The target is a DUF4242 domain-containing protein from Pseudomonadota.

Target sequence: MKKIFEIPVYNEEVREIVRAGRSHNTLEDSWADMHLIEIRAHTAGEAMEICRRKHPEKMGFVLGDAAESVA

Starting antibody Fv, numbered sequentially along each chain: VH: QVQLQQSGPRLVRPSQTLSLTCAISGDSITSRRYAWSWIRQSPSRGLEWLGRTLYMRTWIDDYAVSVKSRITVNPDTSRNQFTLQLNSVTPEDTALYYCARINVIPSSSLEGQYYWGQGTLVTVSS VL: QSALTQPASVSGSPGQSITISCTGTSSDVGKLKYVSWYQQHPDKAPKVLLYEVSKRPSGVSSRFSGSKSGNTASLTISGLQAEDQADYHCSSKANSLYLVFGGGTKLTVL

This is the structural model for those sequences.
């Protein structure tokens, strides 16, 4: 049974560039600030795996812990 | 019901530190959905965002360029509150100070229930 | 000088519709992605009317609506009432990190 997980995500490279008054070459400036990403998954571990695939840490993304959403 | 209750002195002398506290009820300061912010209002500058803190794996702070060298926003998880410290004040820092809870992006399950404290008029004068 | 420009004042008669504009004046705020509108009565804290351009929180009258075209966001108040007399502020995220506010608009209901 799938659940909805919330994962906070931002991009540290974008954040550094935006704080310096510039724009990142390929990513929107909005990634300087936290986004709360919703992932449908069976477990928190699965949600984290899906989120990492879409927001790779090697591309500068910083992910927090998954938490089950209480609607 | 979420409420933000402000406290702190209303008169501060030039060169001193302005210190205000915002106590949170009905929500947790470690809620990952919100930024805990300070905003001030004066006749000459209108509404002016000063800065914020928010919790993820650690506390993330951002401050307006105009005050960046003088400002600190400190969370206090044990008391569920956050403070504003503004150093080296001048009469130009005289303003009505608000704390506020502001949604992070995007907000999928919480609508724009932005909560503001009651406001604290701080006068900086000899 | 504010990065968001609002008219200093607008006026209208009960029952009319009025529109208040909020225009980005620099390239880093000109896109107006996350515009909010606030109503502020004298001696009170601002109250959010709209967020994310046009979304209305629970408890806010449907007489308040918002839109955006290019670098200008608009707040429209239909069926103007005496209690709508207040200051109105727009805000947006400059470069999506820092909040900026417009200079505010005083609405007078005649």
């Amino acid at each position: 049974m799938k659940k909805i997980f919330e994962i906070p995500v931002y991009n540290e490279e974008v954040r550094e560039i935006v704080r310096a008054g510039r724009s990142h070459n390929t990513l929107e400036d909005s990634w300087a600030d936290m986004h709360l990403i919703e992932i449908r998954a069976h477990t928190a571990g699965e949600a984290m795996e899906i989120c990492r695939r879409k927001h790779p840490e090697k591309m500068g993304f910083v992910l927090g812990d998954a938490a089950e959403s209480v609607a | 019901q979420v409420q933000l209750q402000q406290s702190g002195p209303r008169l501060v002398r030039p060169s001193q530190t302005l210190s205000l506290t915002c106590a949170i009820s009905g929500d947790s300061i470690t809620s990952r959905r919100y930024a805990w912010s300070w905003i001030r209002q004066s006749p000459s500058r209108g509404l002016e965002w000063l800065g914020r803190t928010l919790y993820m794996r650690t506390w993330i702070d951002d401050y307006a360029v105009s005050v960046k060298s003088r400002i600190t926003v400190n969370p206090d998880t044990s008391r569920n509150q956050f403070t504003l410290q503004l150093n080296s004040v001048t009469p130009e820092d005289t303003a009505l100070y608000y704390c506020a809870r502001i949604n992070v992006i995007p907000s999928s399950s919480l609508e724009g229930q932005y909560y503001w404290g009651q406001g604290t008029l701080v006068t900086v004068s000899s | 000088q504010s990065a968001l420009t609002q008219p200093a004042s607008v006026s209208g008669s009960p029952g009319q519709s009025i529109t208040i504009s909020c225009t980005g004046t620099s390239s880093d705020v000109g896109k107006l992605k996350y515009v909010s509108w606030y109503q502020q009565h004298p001696d009170k804290a601002p109250k959010v009317l709209l967020y994310e351009v046009s979304k209305r929180p629970s408890g806010v009258s449907s007489r308040f609506s918002g839109s955006k075209s290019g670098n200008t966001a608009s707040l429209t108040i239909s069926g103007l009432q005496a209690e709508d007399q207040a200051d109105y502020h727009c805000s947006s995220k400059a470069n999506s990190l820092y909040l900026v506010f417009g200079g505010g608009t005083k609405l007078t209901v005649l």

All structures and effects on binding here are computed predictions, untested by experiment.

## Round 1

We begin with heavy-chain I60L, in CDR-H2, where isoleucine rests against target Y10. The variant scores above the start and becomes the working design. Leucine touches the same tyrosine, so the contacts don't explain the gain.

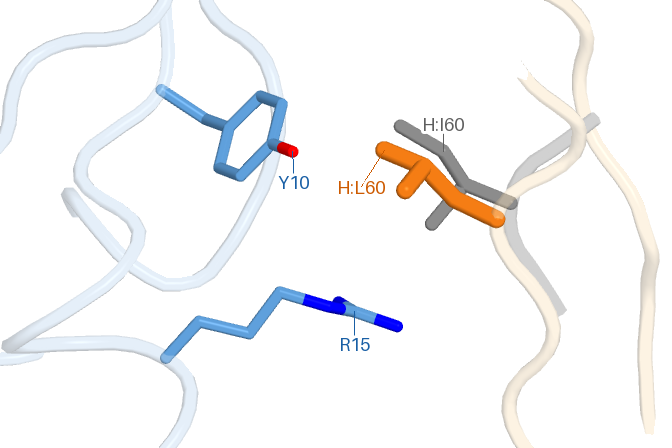
Heavy-chain I60L, old side chain gray and new orange, with target Y10 and R15 in blue. In every panel, a dashed line is a polar contact in that particular model; some don't hold up in repeat predictions, and the text doesn't count them.

## Round 2

Next comes heavy-chain M56Y+L60W+V104K. M56 nestles among target P8, Y10, M34 and V62 through G64, L60 meets Y10, and V104 meets M34. This scores far below the working design. Tyrosine hydrogen-bonds to the target backbone and tryptophan reaches further, but heavy-chain positions 54 and 104 lose target M34. Added bulk and charge may disrupt this largely nonpolar patch.

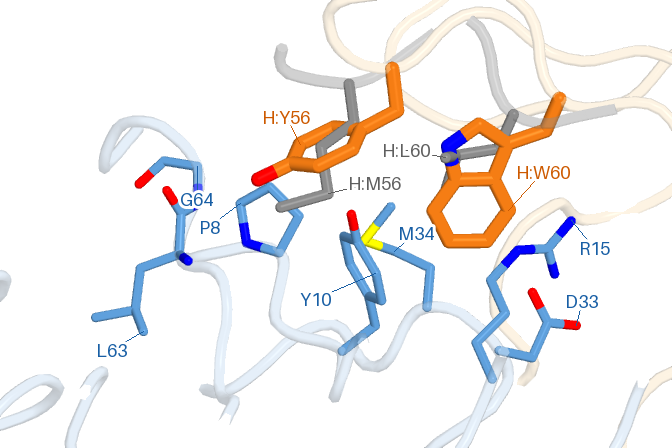
Heavy-chain M56Y+L60W with target P8, Y10, R15 and M34.

## Round 3

Now we pair heavy-chain R32K with light-chain L97G. The arginine lies against target P8; the leucine, in CDR-L3, against V18, A32 and D33. The pair scores far below the working design. Lysine forms a salt bridge with target D65, but glycine holds nothing steadily and the pose shifts. Lost leucine packing is a plausible cause.

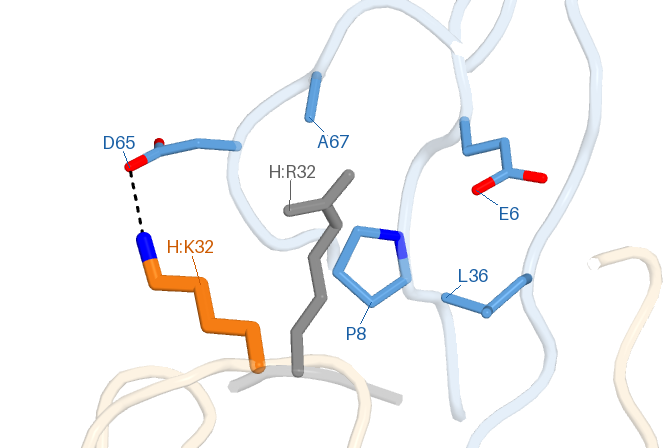
Heavy-chain R32K with target P8 and D65.

## Round 4

Heavy-chain V104T changes a CDR-H3 residue touching target M34. It scores level with the working design, so valine stays. Threonine keeps that contact, probably because it shares valine's branched shape.

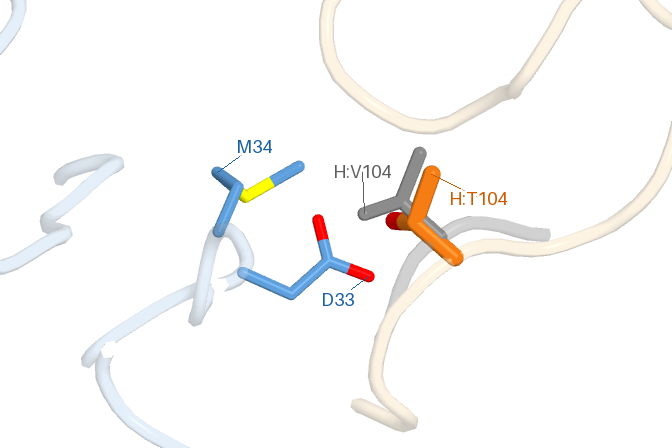
Heavy-chain V104T beside target D33 and M34.

## Round 5

Take heavy-chain L60V + light-chain L97Q, replacing the leucines on target Y10 and on V18, A32 and D33, respectively. The result scores far below the working design. Both replacements only graze the target, and heavy-chain R52 loses its salt bridge to target D33. Shortening one side chain and making the other polar likely loosens the packing.

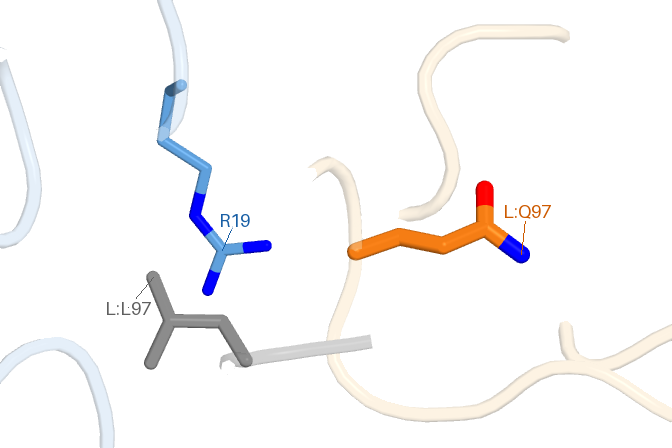
Light-chain L97Q near target R19, with the old binder laid onto the new pose.

## Round 6

Heavy-chain L60G+V104I comes with light-chain N95L. The original residues touch target Y10, M34 and, faintly, V18, in that order. Together they score far below the working design. No reliable pose emerges, so we have no contacts to interpret.

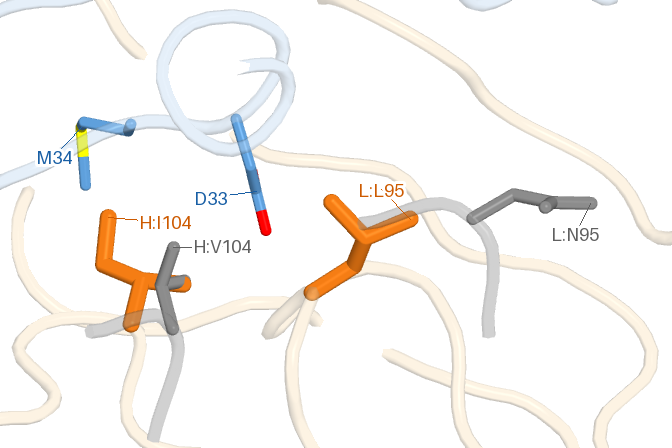
Light-chain N95L and heavy-chain V104I, overlaid on the earlier pose, with target D33 and M34.

## Round 7

Consider heavy-chain R33Y + light-chain L97K. R33 pairs with target E6 and leans on L36, while L97 covers the target's V18 patch. This one scores below the working design. Tyrosine keeps L36 but loses the salt bridge, and lysine sits near target R19, where like charges may repel.

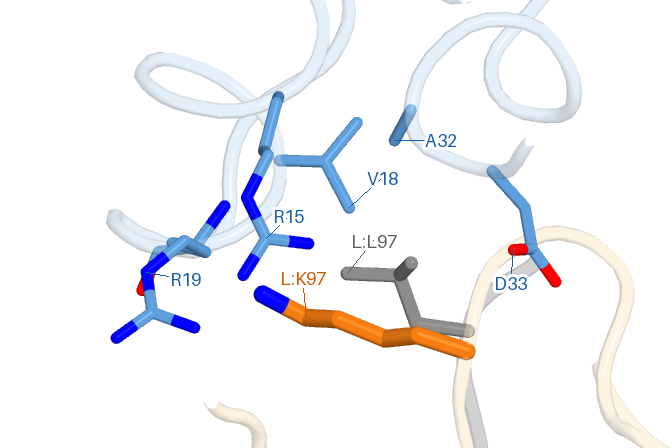
Light-chain L97K with target V18, R19, A32 and D33.

## Round 8

Light-chain S96R replaces a serine lying against target D29. It scores below the working design. Arginine merely brushes target V18, G21 through S23, and D29, suggesting that a long side chain finds no snug place here.

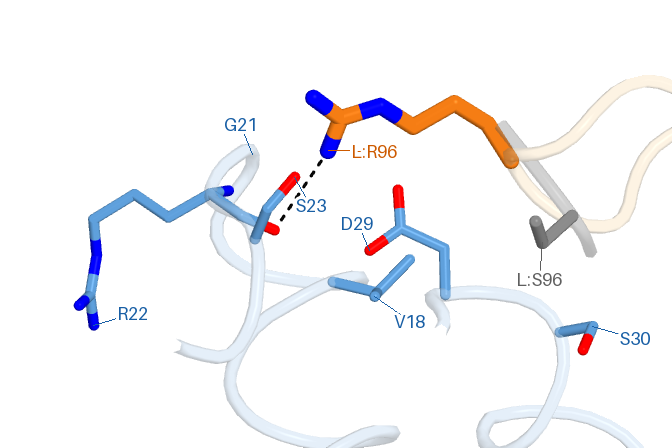
Light-chain S96R with target V18, R22 and D29.

## Round 9

Now heavy-chain R32K+D61G joins light-chain L97H. R32 touches target P8, D61 hydrogen-bonds through its backbone to target R15 and R19, and L97 sits on the V18 patch. The combination scores far below the working design. Glycine preserves the backbone bonds and lysine pairs with target D65, but histidine finds no lasting contact. Losing leucine is again a suspect, though R32K could contribute.

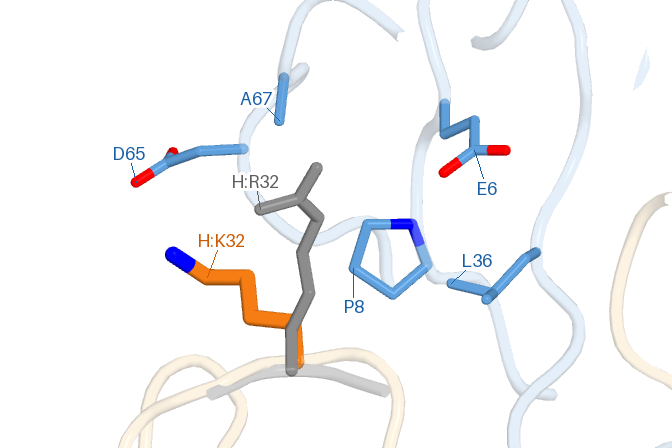
Heavy-chain R32K with target E6, P8 and D65.

## Round 10

In heavy-chain T58R + light-chain S96G, the threonine has no regular partner and the serine touches target D29. The pair scores above the working design, and both mutations carry forward. Arginine forms a salt bridge with target E12, despite nearby R15, and heavy-chain L60 now touches that R15 too. Glycine only skims the surface. The new charge pair may explain the gain, but neither mutation is tested alone.

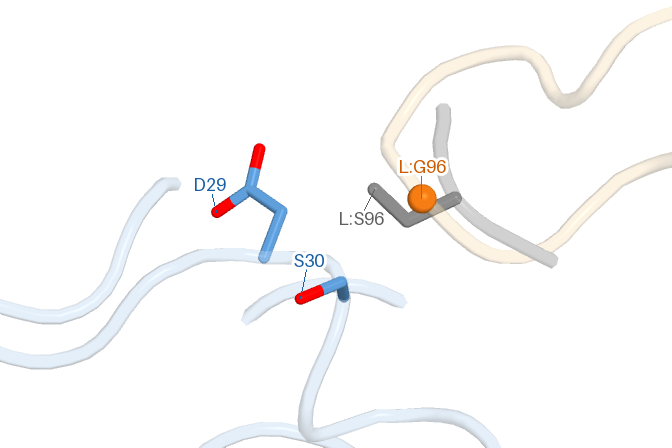
Light-chain S96G beside target D29 and S30.

## Round 11

Next is heavy-chain L60W + light-chain K33R. The leucine contacts target Y10 and R15, and the lysine pairs with E28. The variant scores below the working design. Arginine keeps the salt bridge and tryptophan adds target D33 and M34, but heavy-chain M56 loses some packing and heavy-chain D61 loses its bond to R15. That bond also vanishes in round 2, so the large ring may displace its neighbors.

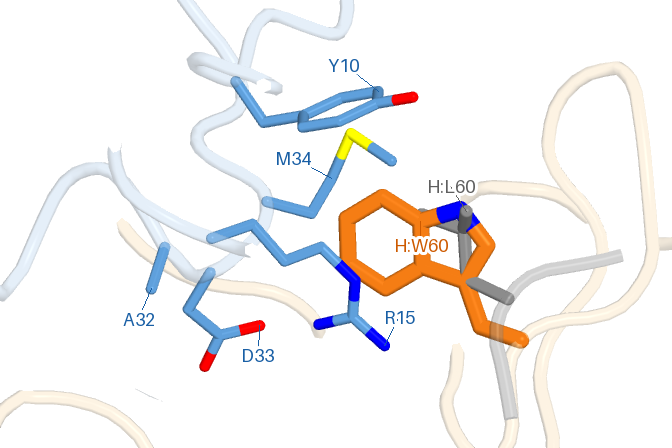
Heavy-chain L60W with target Y10, R15, D33 and M34.

## Round 12

Heavy-chain R52K+I105L changes an arginine paired with target D33, close to R15, and an isoleucine grazing M34 and H35. It scores about the same as the working design and is set aside. Lysine keeps the salt bridge and leucine remains peripheral, so either positive residue seems to serve at 52.

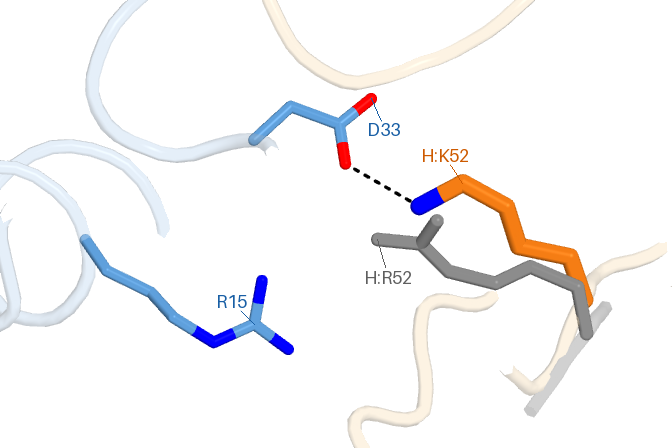
Heavy-chain R52K with target R15 and D33.

## Round 13

We turn to heavy-chain R33L+I105V+P106A. R33 engages target E6 and L36, I105 skims M34 and H35, and P106 rests on H35. Scoring above the working design, this trio takes its place. Leucine gives up the salt bridge and packs against target P8 and L36. Alanine makes no stable contact, while valine settles onto target M34, H35 and L36. Better nonpolar packing, perhaps helped by freeing the loop from proline, may outweigh the losses; we can't divide the credit.

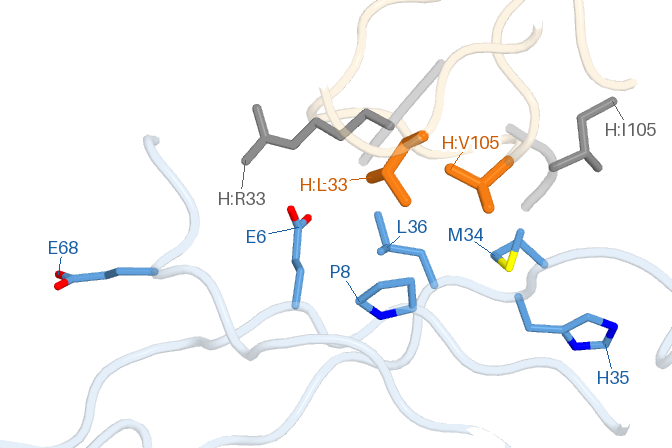
Heavy-chain R33L+I105V with target E6, P8, M34, H35 and L36.

## Round 14

Heavy-chain M56F + light-chain L97Y puts rings where methionine meets target P8, Y10, M34, L63 and G64, and leucine meets V18, A32 and D33. This scores below the working design. Both rings keep those contacts and extend them, yet heavy-chain L33 loses target L36 and heavy-chain L54 loses target M34. Their bulk may push neighboring residues away.

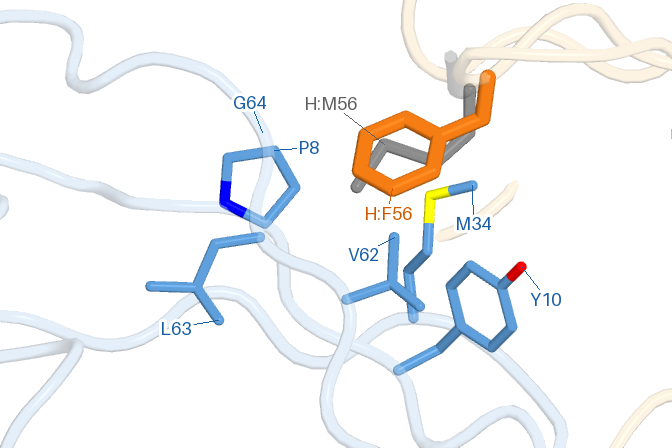
Heavy-chain M56F with target P8, Y10, M34 and V62.

## Round 15

Heavy-chain M56K alone replaces that methionine amid target P8, Y10 and M34. It scores far below the working design. The antibody can't be placed with confidence; a likely reason is the cost of burying a charge among nonpolar groups.

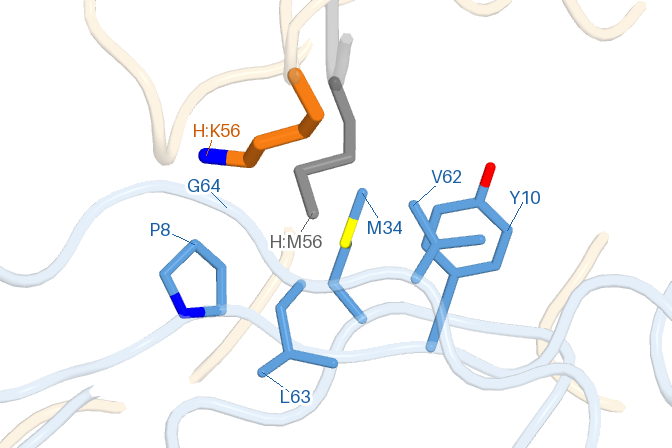
Heavy-chain M56K with target P8, Y10 and M34.

## What this target wants

The best design comes from round 13 and scores far above the start. It carries heavy-chain R33L+T58R+I60L+I105V+P106A and light-chain S96G.

Final sequence: VH: QVQLQQSGPRLVRPSQTLSLTCAISGDSITSRLYAWSWIRQSPSRGLEWLGRTLYMRRWLDDYAVSVKSRITVNPDTSRNQFTLQLNSVTPEDTALYYCARINVVASSSLEGQYYWGQGTLVTVSS VL: QSALTQPASVSGSPGQSITISCTGTSSDVGKLKYVSWYQQHPDKAPKVLLYEVSKRPSGVSSRFSGSKSGNTASLTISGLQAEDQADYHCSSKANGLYLVFGGGTKLTVL

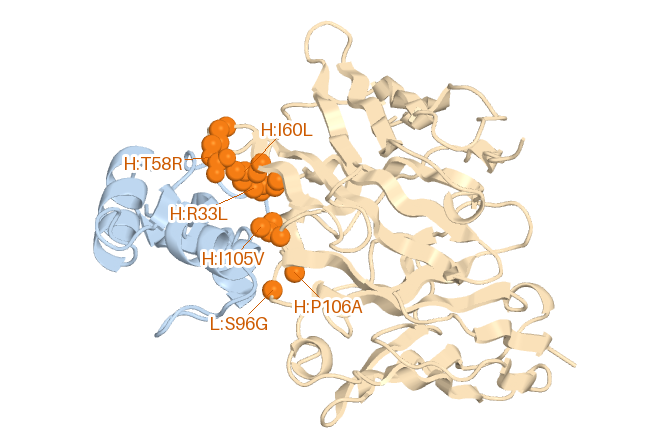
The final complex, target pale blue and binder pale orange, with mutated side chains as orange spheres.

The predictions favor medium-sized nonpolar side chains on the target's P8, Y10, M34 and L36 surface: heavy-chain L33, L54, M56, L60, V104 and V105, with threonine tolerated at 104. They also favor light-chain L97 against target V18, A32 and D33. Every variant replacing it scores lower, though each carries other mutations.

Around this packing, the modeled interface pairs opposite charges: heavy-chain R52 and light-chain K93 with target D33, heavy-chain R58 with target E12, and heavy-chain D62 with target R15 and R19.

For predicted binding, keep light-chain 96 small, avoid lysine at heavy-chain 56, and be wary of aromatic rings at heavy-chain 56 and 60 or light-chain 97, where new contacts come with losses nearby.